# Reading a minibinder's interface with a phosphopantetheine-binding protein

The starting design is an 88-residue minibinder that rests its helices against a phosphopantetheine-binding protein from Actinomycetes.

Target sequence: MTTSNAPASNSPASDAPASGDDRFAGLAALVVEVKPGLGDLTLTPEQSLVDDLGLDSLDLLQLARKINRKLGGDFDLDAWNEQADTHRRSLGSVLAAIEPTAV

Starting binder: SNNVVTKRDEENFDIIYRGLKRLYKKDPKKTIRILRALLRAVAGGVPIKAKDKDEKFAFLMRMVAVQFKKHPRRTLRFLKLMLKELLN

Along the binder's first helix, Arg8 forms a salt bridge with target Glu82, Ile15 lies against target Val50, Asp56 and Ser57, and Arg22 pairs with target Asp56 and Asp59. From the fourth helix, binder Lys84 and Leu87 lean on target Leu61.

Every structure here, and every gain, loss or lack of effect, is a computational estimate rather than a measurement. Each round mutates the binder and compares it with the reference, the best design so far.

## The first helix and the target's acidic patches

Q: What happens when Arg8→Glu reverses a charge?

A: The modelled interaction gets weaker. Arg8 has both a salt bridge to target Glu82 and a hydrogen bond to its backbone. Glutamate can supply neither and probably repels that acid. The variant has no reliable pose, so its contacts are unknown.

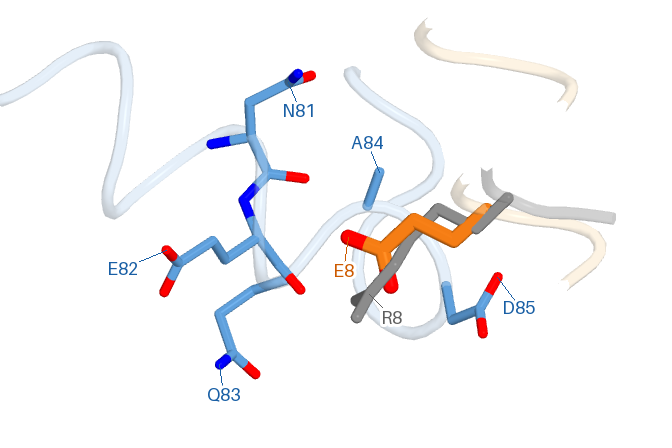
Arg8→Glu near target Asn81, Glu82 and Asp85, with the old side chain gray, the new one orange and target residues blue. The close-ups each come from a single predicted structure, whose polar contacts are dashed; a bond that most other predictions lack is treated as absent in the text.

Q: How does the hydrophobic Arg8→Ile compare with the reference?

A: It ranks far worse and cannot be placed with confidence. Isoleucine brings no negative charge, so the loss of arginine's polar bonds to target Glu82 may be harmful in itself.

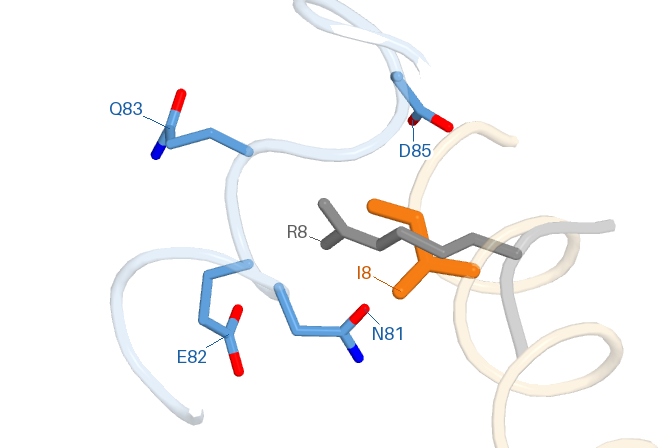
Arg8→Ile laid onto the reference pose near target Glu82 and Asp85.

Q: What about Gly19→Arg/Arg73→Val?

A: The pair is predicted to be very damaging, and its pose is uncertain. Binder Gly19 only grazes target Asp56, Ser57 and Leu58, while binder Arg73 has no lasting contact. A bulky side chain at 19 might crowd the interface, but the two effects cannot be separated.

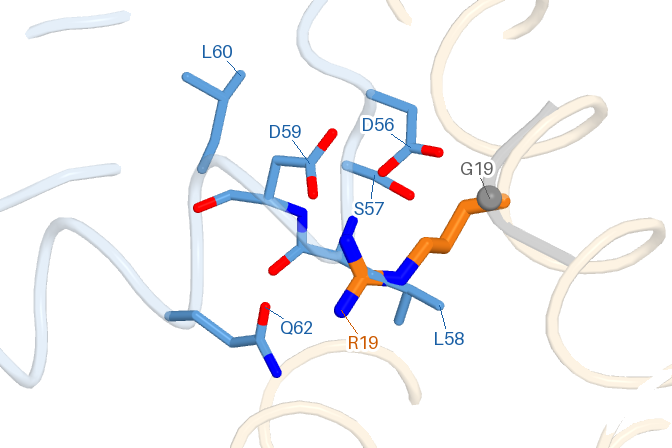
Gly19→Arg laid onto the reference pose near target Asp56, Ser57 and Leu58.

Q: How does Arg8→Asn/Arg22→Asn fare?

A: The calculation disfavors it and settles on no dependable pose. Asparagine is polar but short and uncharged, so it cannot reproduce the salt bridges from binder position 8 to target Glu82, or from 22 to target Asp56 and Asp59. Either loss could matter.

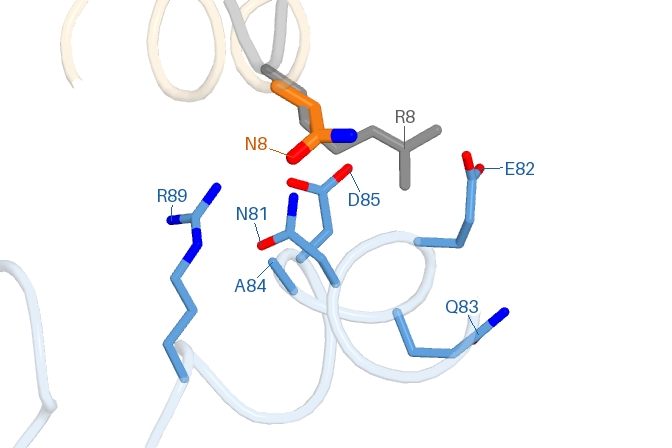
Arg8→Asn laid onto the reference pose near target Glu82 and Asp85.

Q: Arg22 also touches target Leu58, so what does Arg22→Trp/Arg73→Asn do?

A: The modelled interaction gets much weaker, with no trustworthy placement. Tryptophan could in principle cover a leucine, but it has no charge to offer the neighboring aspartates. The accompanying mutation at 73 may also contribute.

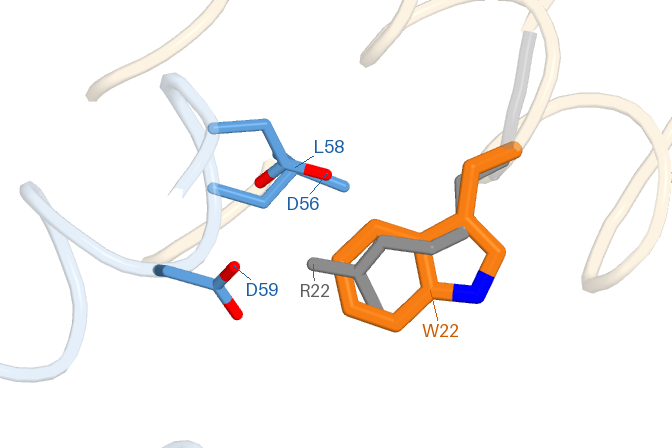
Arg22→Trp laid onto the reference pose near target Asp56, Leu58 and Asp59.

Q: What follows from Arg8→Tyr/Gly19→Ser?

A: This variant ranks worse, and its position on the target is unresolved. Tyrosine can donate a hydrogen bond but cannot replace the salt bridge to target Glu82. Serine adds a little bulk near target Ser57, with an unknown effect.

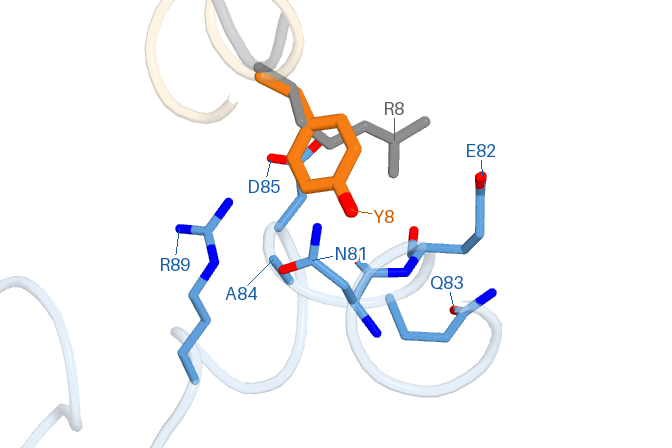
Arg8→Tyr laid onto the reference pose near target Glu82 and Asp85.

Q: And Arg22→Phe on its own?

A: It is strongly disfavored by the calculation, again without a secure pose. This single mutation isolates position 22 and suggests that a ring beside target Leu58 is a poor exchange for a positive charge at target Asp56 and Asp59. The starting design remains the reference.

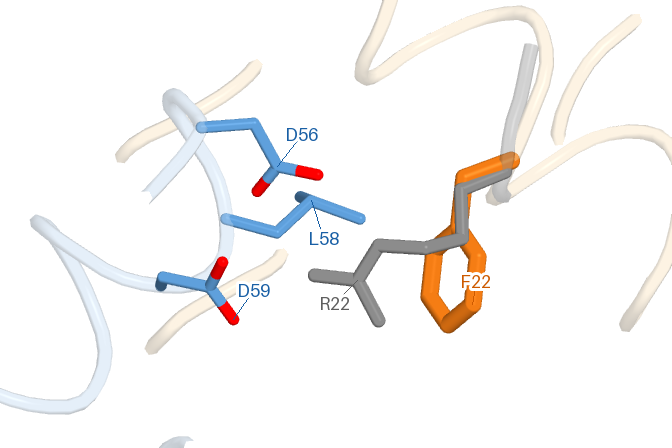
Arg22→Phe laid onto the reference pose near target Asp56, Leu58 and Asp59.

## Packing around target Val50 and Leu58

Q: What does Ile15→Met do?

A: The modelled interaction gets stronger, and this variant becomes the reference. Where isoleucine packs on target Val50, Asp56 and Ser57, methionine packs on Val50 and Arg89, keeping the backbone hydrogen bond to Ser57. Its longer, flexible chain may let the helix settle better. Elsewhere, binder Ile16 gains a backbone hydrogen bond to target Ser57, binder Arg18 meets target Asp56, and binder Leu87 meets target Gln62.

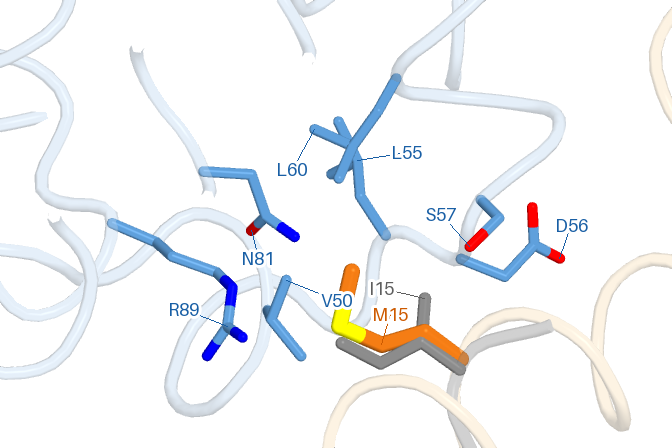
Ile15→Met among target Val50, Asp56, Ser57 and Arg89.

Q: With Met15 in place, what is the effect of Leu23→Gln?

A: It is predicted to be advantageous and is carried forward. Both side chains lie against target Leu58, but the pose shifts. Binder Met15 now touches target Asp56, while binder Asp9 and Glu11 approach the like charges of target Asp85 and Asp51. Hydrogen bonds from binder Asn12 to target Asn81 and binder Ile16 to target Ser57 disappear, as does binder Lys84's packing on target Leu61. These mixed changes do not explain the gain.

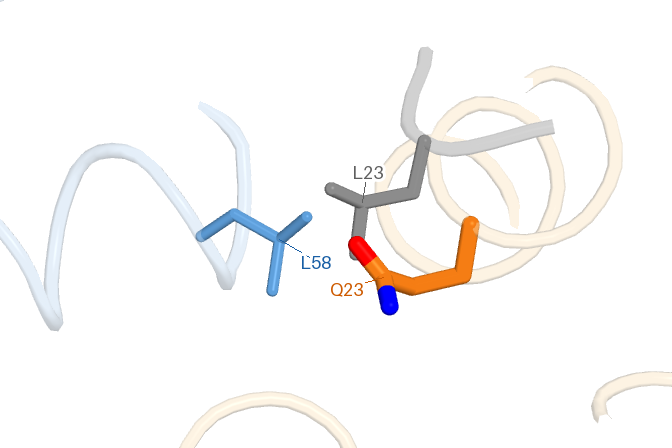
Leu23→Gln beside target Leu58.

## Along the target's loop from Val50 to Asp56

Q: How does Glu11→Asp/Arg22→Gln rank?

A: Far worse, and no convincing pose emerges. Binder Glu11 lies against target Asp51, and aspartate keeps that like charge on a shorter chain. Glutamine at 22 gives up the salt bridges to target Asp56 and Asp59. Both mutations are plausible causes.

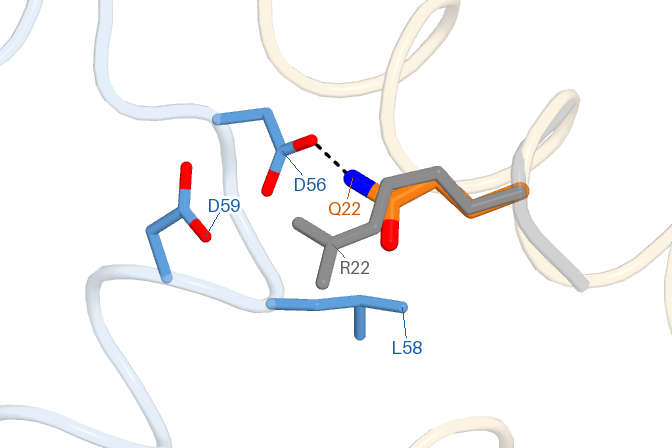
Arg22→Gln near target Asp56, Leu58 and Asp59.

Q: What happens with Glu11→Ala/Arg18→Leu?

A: The pair is predicted to be tolerated, ranking about level with the reference, which stays. Alanine removes the charge beside target Asp51 and only brushes it and Val50. Leucine still packs on target Asp56 but loses arginine's hydrogen bonds to the backbone of target Gly54 and Leu55. A benefit and a cost may be cancelling.

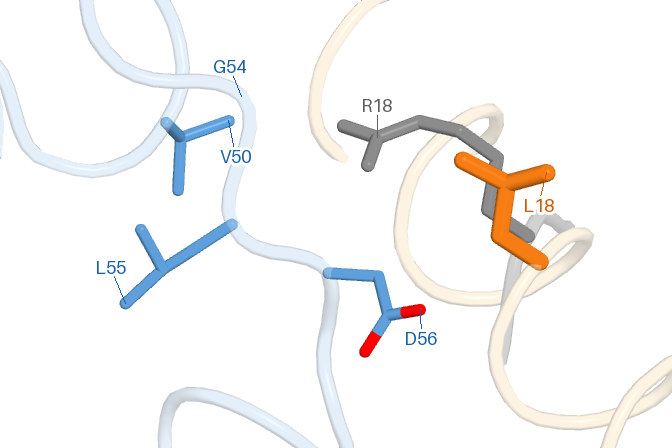
Arg18→Leu near target Gly54, Leu55 and Asp56.

Q: What about Arg18→Met alone?

A: The modelled interaction gets much weaker. Methionine also keeps the packing on target Asp56 and loses the backbone hydrogen bonds, while binder Met15 and Arg22 stop packing on Asp56. Those bonds may help seat the helix, although the level result with Leu18 and Ala11 suggests they are not always required.

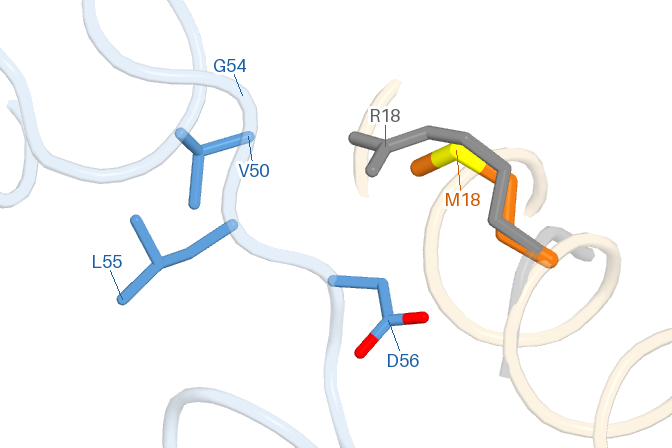
Arg18→Met near target Gly54, Leu55 and Asp56.

## The first and third helices near target Asn81 and Arg89

Q: What does the calculation make of Asn12→Glu/Val66→Arg?

A: It favors the pair, which joins Met15 and Gln23 in the reference. At binder position 12, a hydrogen bond to target Arg89 becomes a salt bridge, and a hydrogen bond to target Asn81 returns. Binder Arg66 keeps valine's packing on target Glu82 and bonds to the backbone of Asn81, despite approaching the like charge of Arg89. Binder Thr6 also engages target Asp85, and binder Arg8 gains a backbone hydrogen bond to target Arg89. This richer polar network plausibly explains the gain, but neither mutation can be credited alone.

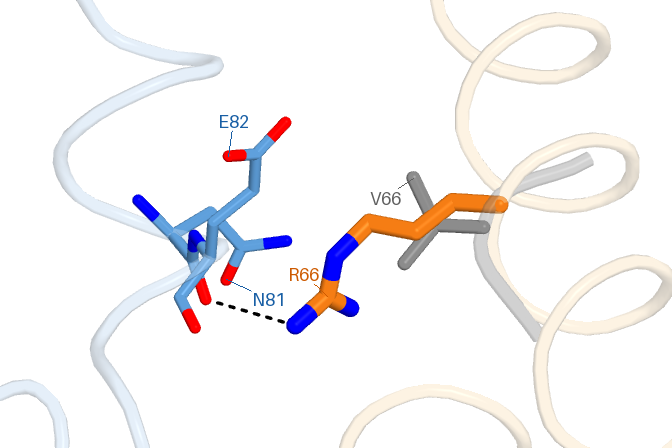
Val66→Arg beside target Asn81 and Glu82.

Q: How does Phe59→Met/Arg66→Val fare?

A: It is predicted to be very damaging, leaving the pose in doubt. Binder Phe59 covers target Ser57, Leu61 and Leu77, a largely hydrophobic patch that methionine may fill less well. Valine at 66 also cannot make arginine's hydrogen bond to target Asn81, so the cause remains ambiguous.

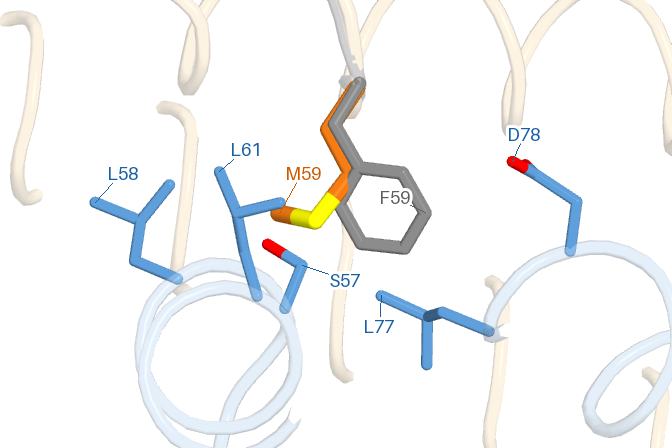
Phe59→Met laid onto the reference pose near target Ser57, Leu61 and Leu77.

## Between target Asp51 and Arg89

Q: What does Glu11→Asp do by itself?

A: It ranks far worse. In this reference, Glu11 packs on target Asp51 and forms a salt bridge with target Arg89. Aspartate loses both contacts yet remains near Asp51, apparently keeping the repulsion without the compensation. Binder Met15 gains packing on target Ser57, but binder Thr6 lets go of target Asp85 and binder Arg66 stops packing on target Glu82.

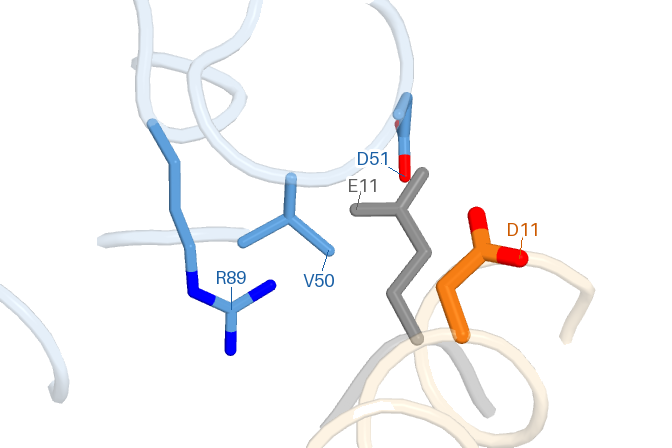
Glu11→Asp near target Val50, Asp51 and Arg89.

Q: And Glu11→Val?

A: The modelled interaction is essentially unchanged, so the reference stays. Valine only skims target Val50 and Asp51, giving up the salt bridge and the repulsion together, which may balance out. Binder Thr6 again leaves target Asp85, and binder Arg8 stops packing on target Ala84. The loss at Thr6 is therefore unlikely to explain aspartate's result alone.

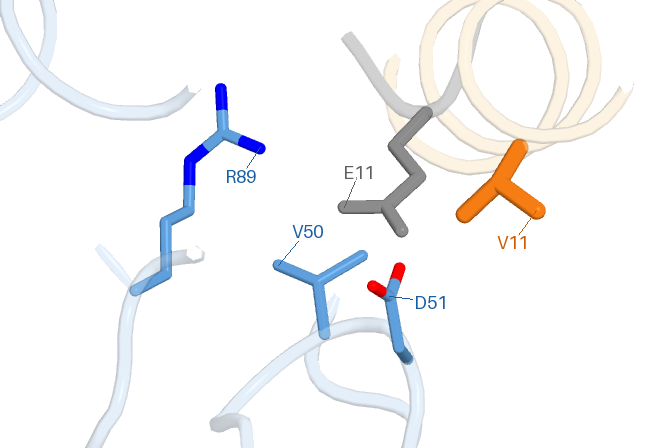
Glu11→Val near target Val50, Asp51 and Arg89.

## What this target wants from a binder

The best design carries Asn12→Glu/Ile15→Met/Leu23→Gln/Val66→Arg. It ranks far better than the start, and its interface is predicted with confidence.

Final binder: SNNVVTKRDEEEFDMIYRGLKRQYKKDPKKTIRILRALLRAVAGGVPIKAKDKDEKFAFLMRMVARQFKKHPRRTLRFLKLMLKELLN

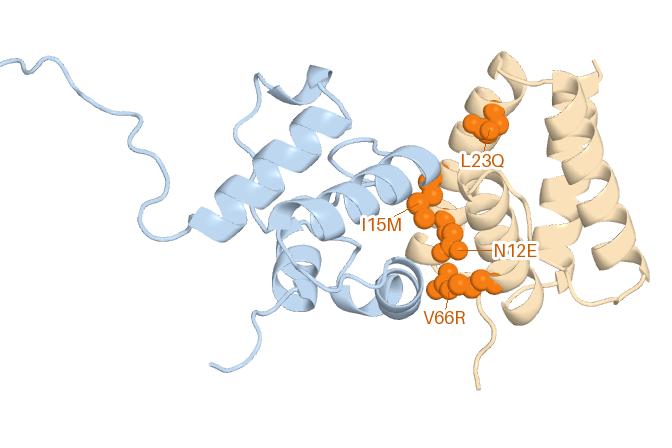
The whole final complex, with the target pale blue, the binder pale orange and side chains that differ from the start as orange spheres.

The predictions favor a hydrophobic center ringed by long polar side chains. At the center, binder Met15 contacts target Val50 and Leu60 while its backbone bonds to target Ser57, and binder Phe59 covers target Leu61 and Leu77, though it is never mutated alone. Glutamine is preferred to leucine at binder position 23, for unclear reasons.

Around the rim, the predictions favor binder Arg22 facing target Asp56 and Asp59, Arg18 along the backbone of target Gly54 and Leu55, and Glu12 with Arg66 near target Asn81 and Arg89. Binder Arg8 is preferred to every replacement tried in the starting design, although it finally rests on target Ala84, Asp85 and Arg88 instead of Glu82. Binder Glu55, Arg62 and Lys70 add untested salt bridges to target Arg65, Asp78 and Asp85, respectively.

The calculations argue against removing the positive charge at binder position 8 or 22, and against methionine at 18. Enlarging Gly19 is suspect, but is only tried alongside other mutations. At position 11, they accept glutamate or a small neutral side chain and disfavor aspartate, which sits near target Asp51 without reaching Arg89.